Fitting a minibinder to a GntR family regulator

This site on a GntR family transcriptional regulator from Actinomycetes posed a problem of mixed chemistry. Its helices and loops set leucines, valines and alanines beside charged side chains and exposed backbone, so a binder had to cover greasy surface without leaving polar groups short of partners.

Target sequence: MSGRAHRVADLVRKGILDGTHPVGSRLSEPEVCAALDVSRNTLREAFRALAEERLVVHELNRGVFVRIPTAQDVHELYDARRLVECAAVRDHGRRTDGLADVAAALERAQRRADAGDWVGVGAADVDFHRALTALGSSRIEALMQGIWNELRLVFHGVGRPEEFHGPYLRRNHAILDTLRERGGVAAARRLRSYLDEAERQVLRAHRAAPPAPGA

Starting minibinder, 90 residues: MRRLFRRLRRFSFRRRPADNRYEVIRPDGQRMFLPVVPGPVTEDQILWTMFFLFPPDLSAEEKRELKEAFLSMGHLTLEEFLRELRRRMR

Here is the predicted structure of the unmutated complex.
């Protein structure tokens, strides 16, 4: 991928993951080319990379759209989270390596909540769960990158970030406390229950959300 | 020129207190969300706003002039930036 296409993909990816470009919105080639002063070939190269990352979809004869995770996508991403995150936490046992990174991610989430930045709490929640997964290994965490991308999309679709994320921020604190005090088996059990409930709540929020665009 | 800003797609915006973001809305129903950050509007937010507001049929000179004008507003807060765009579009 050319250096210019890489820069375009990075800008668009950031806008998608930050929630600037909502799920289901159209990414018009002529508008993007006009704004970014890039050729159509450069833009198509960038969009192809973003499609491989499952951030956009090509709709025949309609153009490129920010992907909307389906209910099946949500179920499958939570299946991956249950299998990988819980195993990483459980198998960490009583070790202390990596716990400082988990605690730092949680503190960043708390600072965003204290500042009223609940969209940012959603991003920081993903970072906390990435840090939990990294307790297994950095390679295991890296395998989950597509799941983290999809989770960011899912979180932007729920519509009421404070109401959605607030209770899970408290439960993240409880997971870390349990991991420190009682070890990985107990923490993984808490995390499994957490993920089961979160999936149901996300699916409820998705069914209640108005369709994009123009809902 | 002042007429150049009238080439931009029309928009409205509102503060969303629940998530501390501005919702930017086009008449065709498309929406964009820009988080309130401390300090000036970020270069990325300026570029995303160009992405959202530039019509597809701008000439190369029109694009260059609008881009320069947009980037020159990097000292404004996000709210001031959006208000200034609306002002220049009148």
């Amino acid at each position: 991928m050319s250096g210019r296409a890489h820069r375009v993909a990075d800008l668009v990816r950031k806008g998608i993951l930050d929630g600037t470009h909502p799920v289901g919105s159209r990414l018009s080639e002529p508008e993007v080319c006009a704004a970014l002063d890039v050729s159509r070939n450069t833009l198509r190269e960038a969009f192809r990379a973003l499609a491989e990352e499952r951030l956009v979809v090509h709709e025949l004869n309609r153009g490129v759209f920010v992907r909307i995770p389906t209910a099946q996508d949500v179920h499958e991403l939570y299946d991956a989270r249950r299998l990988v995150e819980c195993a990483a936490v459980r198998d960490h046992g009583r070790r202390t390596d990596g716990l400082a990174d988990v605690a730092a991610a949680l503190e960043r989430a708390q600072r965003r909540a204290d500042a009223g930045d609940w969209v940012g709490v959603g991003a920081a929640d993903v970072d906390f769960h990435r840090a939990l997964t990294a307790l297994g290994s950095s390679r295991i965490e890296a395998l989950m990158q597509g799941i983290w991308n999809e989770l960011r999309l899912v979180f932007h679709g729920v519509g009421r970030p404070e109401e959605f994320h607030g209770p899970y921020l408290r439960r993240n604190h409880a997971i870390l406390d349990t991991l420190r005090e009682r070890g990985g088996v107990a923490a993984a059990r808490r995390l499994r229950s957490y993920l089961d409930e979160a999936e149901r709540q996300v699916l409820r929020a998705h069914r209640a959300a108005p369709p994009a665009p123009g809902a | 020129m002042r007429r150049l800003f009238r080439r931009l797609r029309r928009f409205s915006f509102r503060r969303r207190p629940a998530d501390n973001r501005y919702e930017v809305i086009r008449p065709d129903g498309q929406r964009m969300f820009l988080p309130v950050v401390p300090g000036p509007v970020t270069e990325d937010q300026i570029l995303w706003t160009m992405f959202f507001l530039f019509p597809p049929d701008l000439s190369a000179e029109e694009k260059r002039e609008l881009k320069e004008a947009f980037l020159s507003m990097g000292h404004l807060t996000l709210e001031e930036f959006l208000r200034e765009l609306r002002r220049r579009m009148r």

All structures and binding outcomes here were predicted by computation, not measured.

In the starting model, the binder's first helix laid L47, W48, M50 and F51 against the target surface around L11 and A35. Binder F33 made backbone hydrogen bonds with target T20, and salt bridges reached target K14 and E31. Each design was built on, and compared with, the best one so far, called the baseline. Replacements always refer to the binder.

1. The F54M form of the binder was predicted to grip the target less tightly. Loop residue F54 had rested against target A35, whereas the methionine variant could not be placed reliably. A flexible chain may have been a poor substitute for a flat ring, and F54 stayed.

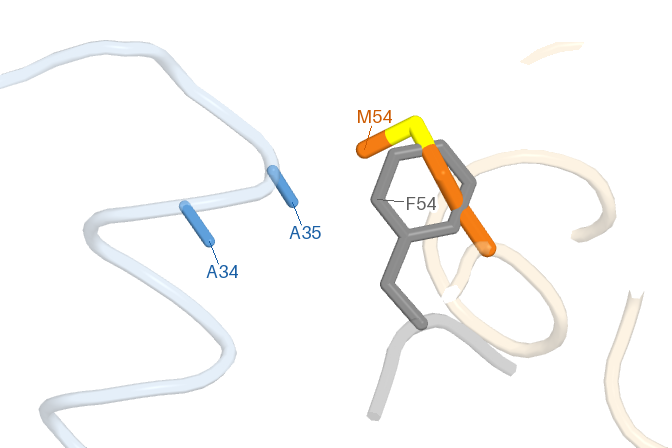
F54M is shown with the old side chain in gray, the new one in orange, and target A34 and A35 in blue. Throughout, dashed lines are the polar contacts of just the one model drawn; the text counts only contacts that most of the models share.

2. The next design carried F54N, and it was modelled as a far looser binder than the baseline. Again no dependable bound arrangement emerged. Asparagine is small and polar, so it probably offered little cover for the methyl group of target A35. The baseline was unchanged.

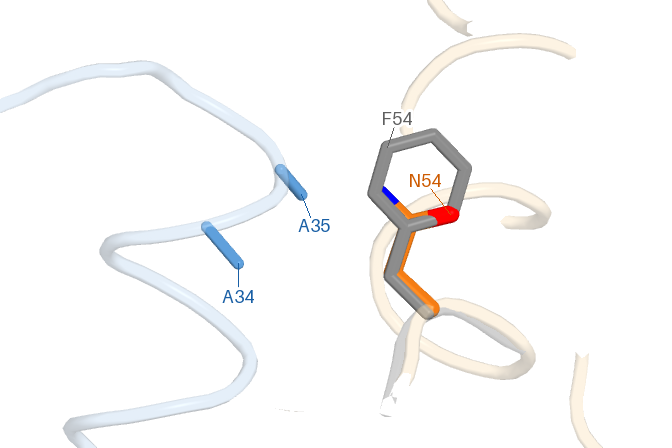
F54N is shown beside target A34 and A35.

3. With L47Y+M50Q, predicted affinity was lowered relative to the baseline. In the first helix, position 47 exchanged target L11 for L36, and position 50 lost its hold on target A35. Binder F54 also left A35, although binder K67 gained a hydrogen bond to that residue's backbone and a salt bridge with target D37. Lost nonpolar contact may have outweighed these polar gains, but neither replacement could be blamed alone. Both were dropped.

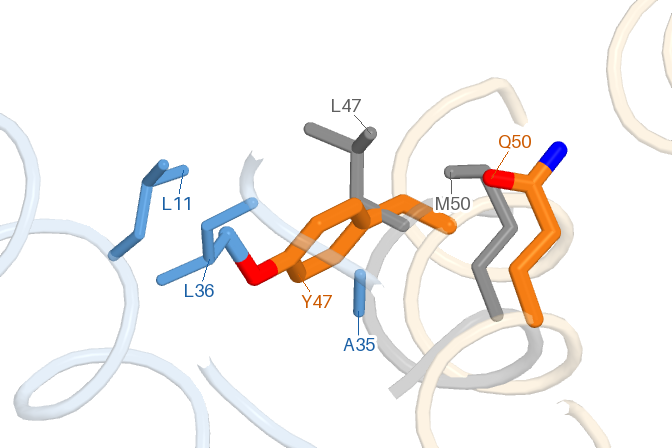
L47Y+M50Q is shown with target L11, A35 and L36.

4. As a variant of the baseline, D19Q was a stronger binder in the prediction. The loop aspartate had lain against target V119 and P161. Glutamine kept P161, gave up V119 and formed a hydrogen bond to the backbone of target G159. A neutral amide that can donate hydrogen bonds plausibly suited this spot better than a carboxylate. D19Q entered the baseline.

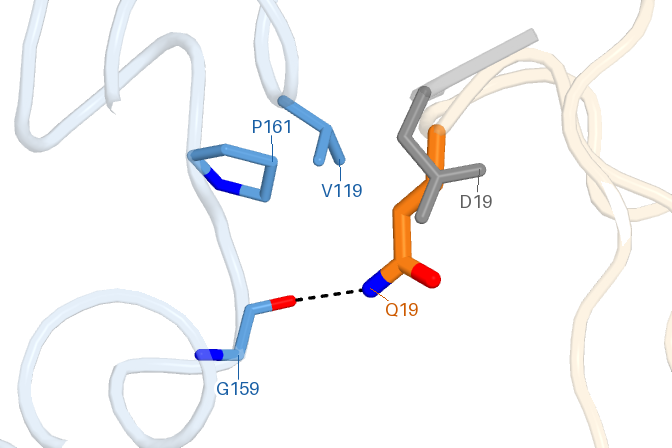
D19Q is shown with target V119, G159 and P161.

5. The R9Y+K63R form was computed to hold the target more tightly. At loop position 9, a salt bridge with target E31 became a hydrogen bond and close contact with the same residue. In the second helix, R63 touched target A34 and paired with target D37, as lysine had. Binder M32 lost contact with target T20. The contacts did not reveal which replacement mattered, and both were carried forward.

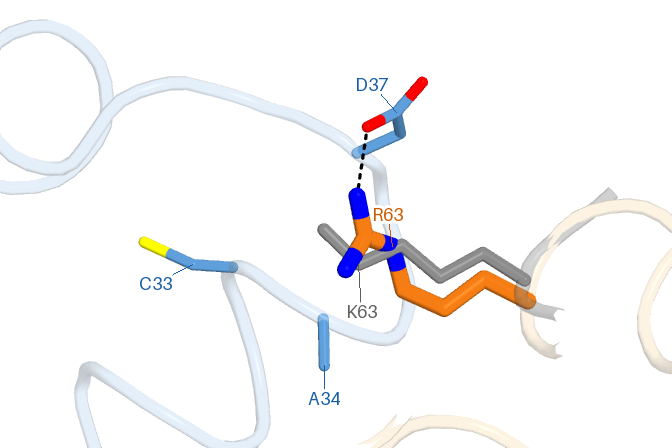
K63R is shown with target C33, A34 and D37.

6. When F51H was evaluated, the result was a far looser predicted binder than the baseline. From the first helix, F51 had reached target L11, V12, V32, A35 and L36, while the histidine variant yielded no trustworthy complex. Burying polar ring nitrogens among these hydrocarbon side chains was probably costly. The replacement was discarded.

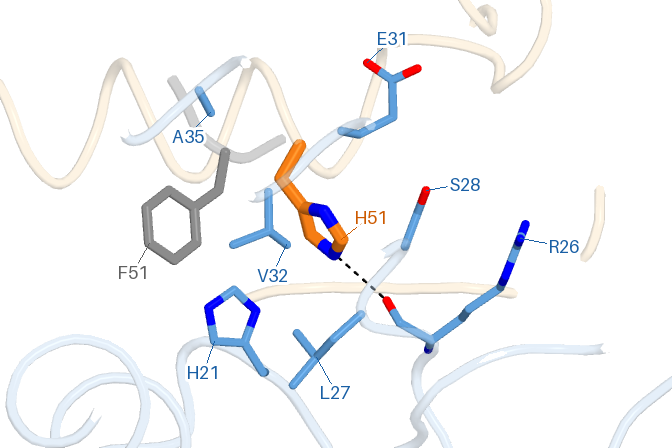
F51H is shown among target residues including H21, E31, V32 and A35.

7. With R63E, modelled affinity fell far below that of the baseline. Glutamate still touched target A34, but it put a negative charge near target D37, where arginine had formed a salt bridge. Repulsion between the two carboxylates was the likely cause, and R63 stayed.

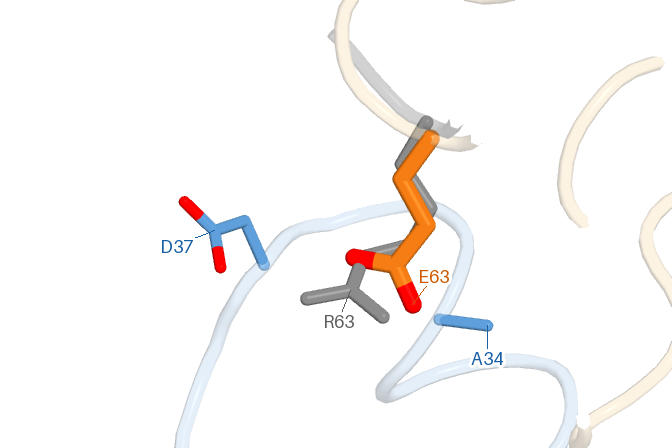
R63E is shown with target A34 and D37.

8. The F33Q variant was predicted to be a weaker binder than the baseline. This third-strand position kept its backbone hydrogen bonds with target T20 but lost contact with target P22, while binder M32 regained T20. A polar amide may have been a poor neighbour for the proline ring. F33 was retained.

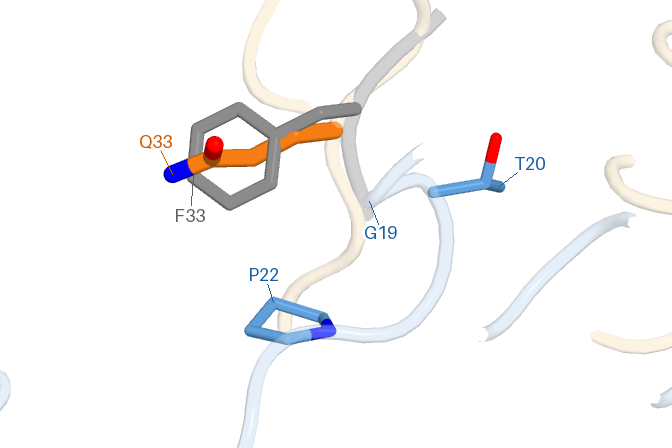
F33Q is shown with target G19, T20 and P22.

9. The F51M form was predicted to grip the target far more tightly. Methionine kept target V32, A35 and L36 but no longer reached L11 or V12. Binder L47 gained target L36, and binder Q19 lost target P161. A side chain that was flexible yet still nonpolar may have let the helix settle more comfortably, despite its narrower reach. F51M joined the baseline.

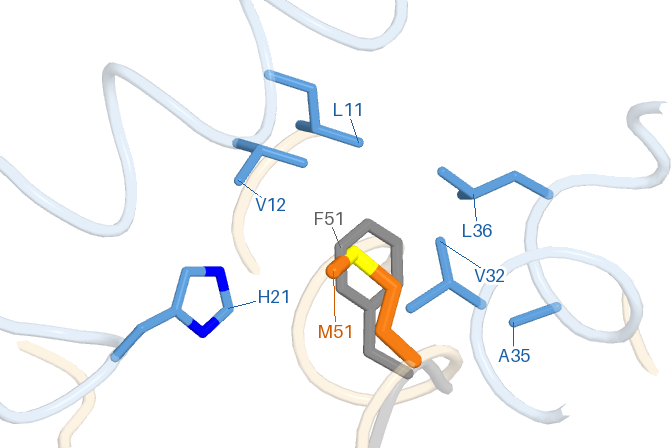
F51M is shown with target L11, V12, H21, V32, A35 and L36.

10. The design carrying R31L was computed to bind about as tightly as the baseline. In the third strand, arginine had only grazed target P22. Leucine instead met target P213, and binder Q19 recovered target P161. Contact so near the end of the target chain may have been worth little, and R31L was not kept.

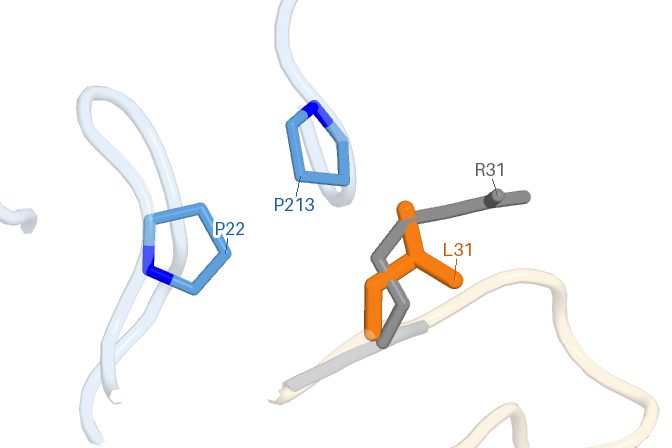
R31L is shown with target P22 and P213.

11. With R16L+Q30F, expected affinity was neither clearly raised nor lowered. Loop position 16 made no lasting contact in either form. In the third strand, Q30 had skimmed target R26, whereas F30 lay against target G214. Binder Q19 and P56 gained target P161 and E31, respectively. The added hydrophobic surface brought no evident benefit, and the baseline stood.

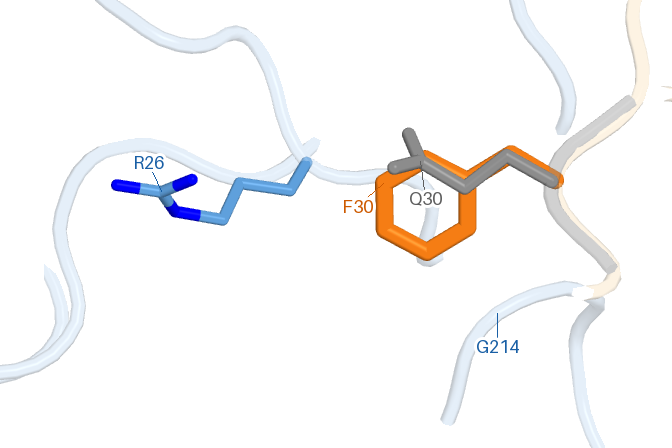
Q30F is shown with target R26 and G214.

12. As a variant of the baseline, F33M+F54Y was about equally effective in predicted binding. M33 preserved the backbone bonds with target T20 but lost target P22, while Y54 covered target A34 as well as A35. Binder R21 gained a hydrogen bond to the backbone of target D18 and contact with G19, and binder M32 returned to T20. Either both replacements were mild or their effects cancelled. Neither was adopted.

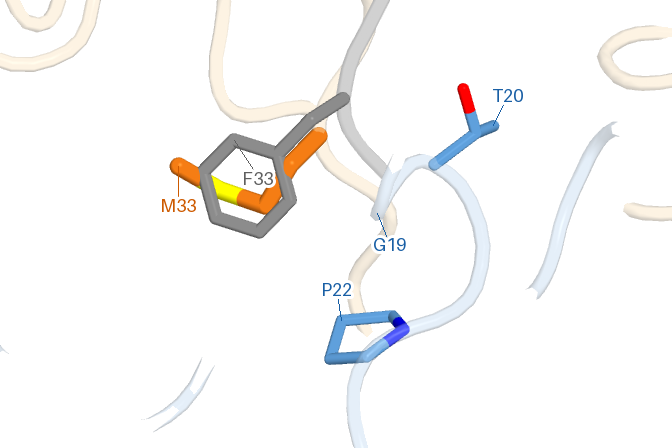
F33M is shown with target G19, T20 and P22.

13. The K67R form held the target about as tightly in the model. The second-helix lysine had only brushed target L36, whereas arginine formed a hydrogen bond to the backbone of target A35 and leaned on D37. The cost of taking these groups from water may have offset the new bond. K67 remained.

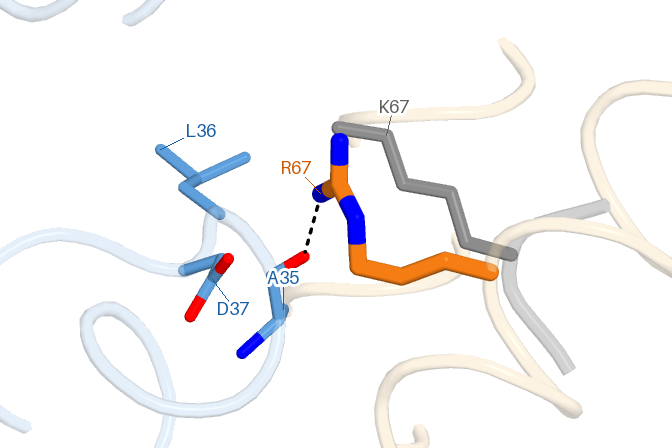
K67R is shown with target A35, L36 and D37.

14. Evaluating N20K gave a binder predicted to be about as tight as the baseline. Lysine kept this loop's contact with target D117, added G116 and donated a hydrogen bond to the backbone of target A115. Binder P56 also met target E31. The contacts did not explain why nothing was gained, and N20 stayed.

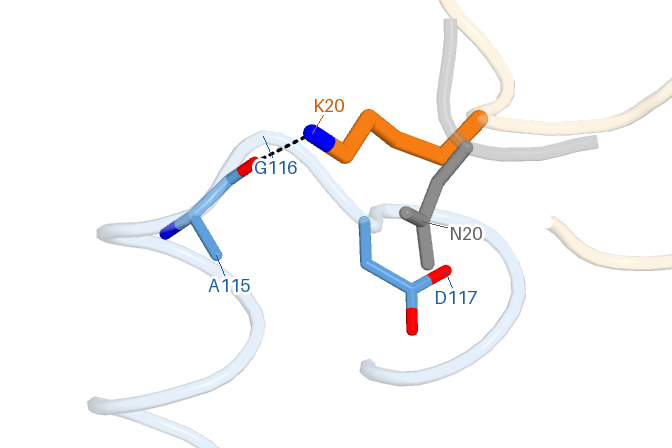
N20K is shown with target A115, G116 and D117.

15. With W48F, computed affinity stayed near that of the baseline. Phenylalanine still covered target L11, K14, G15 and T20, but lost H21 and the hydrogen bond to the L11 backbone. Binder M32 and D44 settled against target T20 and K14, respectively. Aromatic coverage seemed to matter more here than the indole's hydrogen bond. The baseline kept W48.

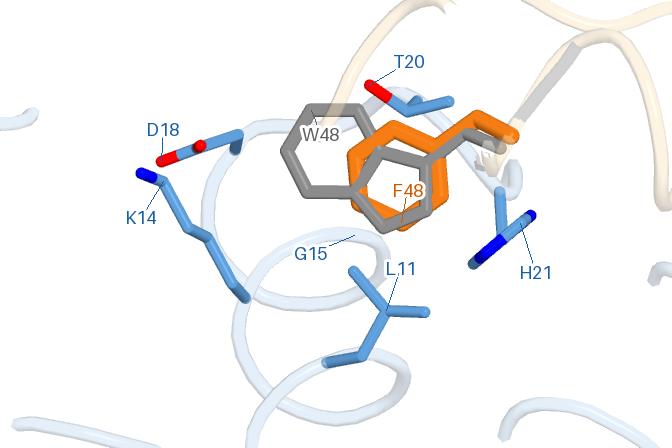
W48F is shown with target L11, K14, G15, D18, T20 and H21.

16. The D44A+R63P variant was modelled as roughly the baseline's equal in binding. The salt bridges to target K14 and D37 both disappeared, leaving A44 in faint contact with target L11 and P63 with target A34. These ion pairs were apparently dispensable, although the contacts did not explain why a helix tolerated proline. The pair was set aside.

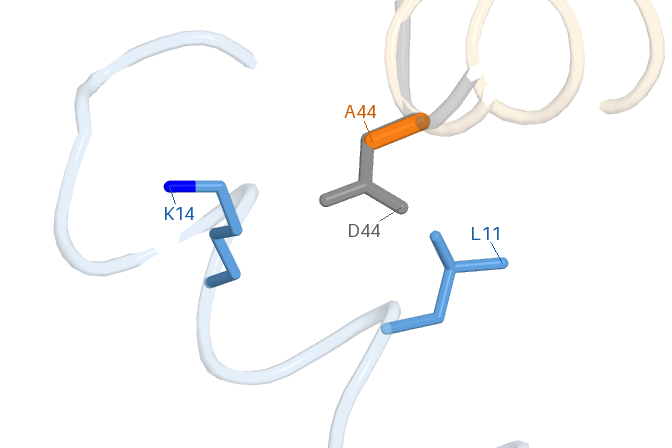
D44A is shown with target L11 and K14.

17. The Y9R+N20A form was expected to grip the target about as tightly as the baseline. R9 restored the salt bridge with target E31, A20 still touched target D117, and binder P56 gained contact with E31. The glutamate seemed to accept either kind of partner, though the effect of position 9 was not isolated. Neither replacement was kept.

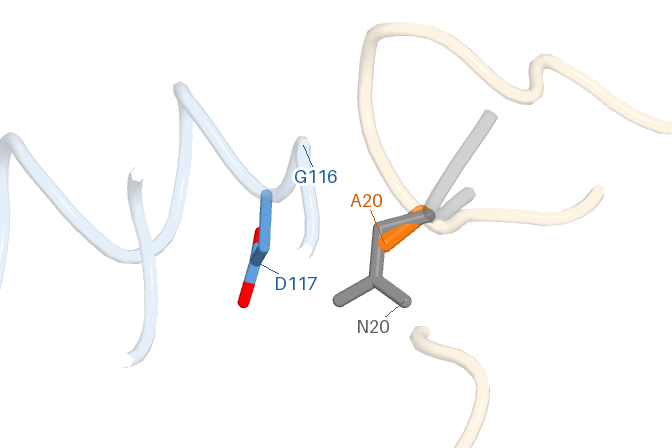
N20A is shown with target G116 and D117.

The best design of the series was R9Y+D19Q+F51M+K63R. It had a confidently modelled interface and was predicted to bind far better than the start.

Final sequence: MRRLFRRLYRFSFRRRPAQNRYEVIRPDGQRMFLPVVPGPVTEDQILWTMMFLFPPDLSAEERRELKEAFLSMGHLTLEEFLRELRRRMR

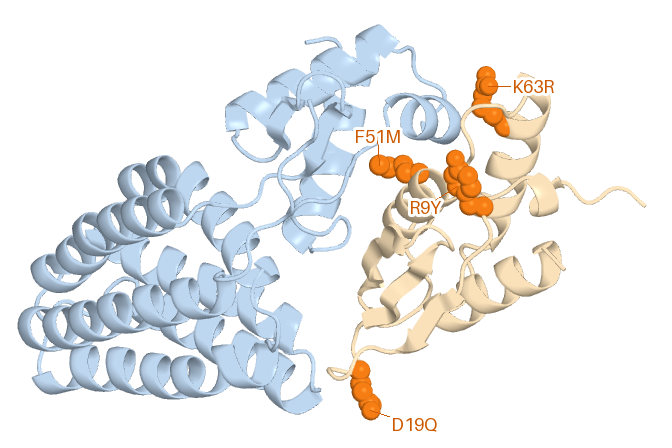
The whole final complex is shown with the target in pale blue, the binder in pale orange, and the side chains that differ from the start as orange spheres.

For this target, the predictions favored a nonpolar centre, with binder positions 47, 48, 50, 51 and 54 covering the surface around target L11, V32, A35 and L36. Methionine was strongly preferred at 51. Either tryptophan or phenylalanine served at 48, and an aromatic ring appeared best at 54. Leucine and methionine at 47 and 50 did better as a pair than tyrosine and glutamine. Alongside this centre, position 33 bonded to the backbone of target T20 and fared best with a nonpolar side chain.

Around the rim, the predictions favored glutamine over aspartate at 19, and Y9 with R63 as a pair, while further peripheral contacts added little. They argued against polar side chains at 33 and 51, nonaromatic ones at 54, and a negative charge at 63 facing target D37.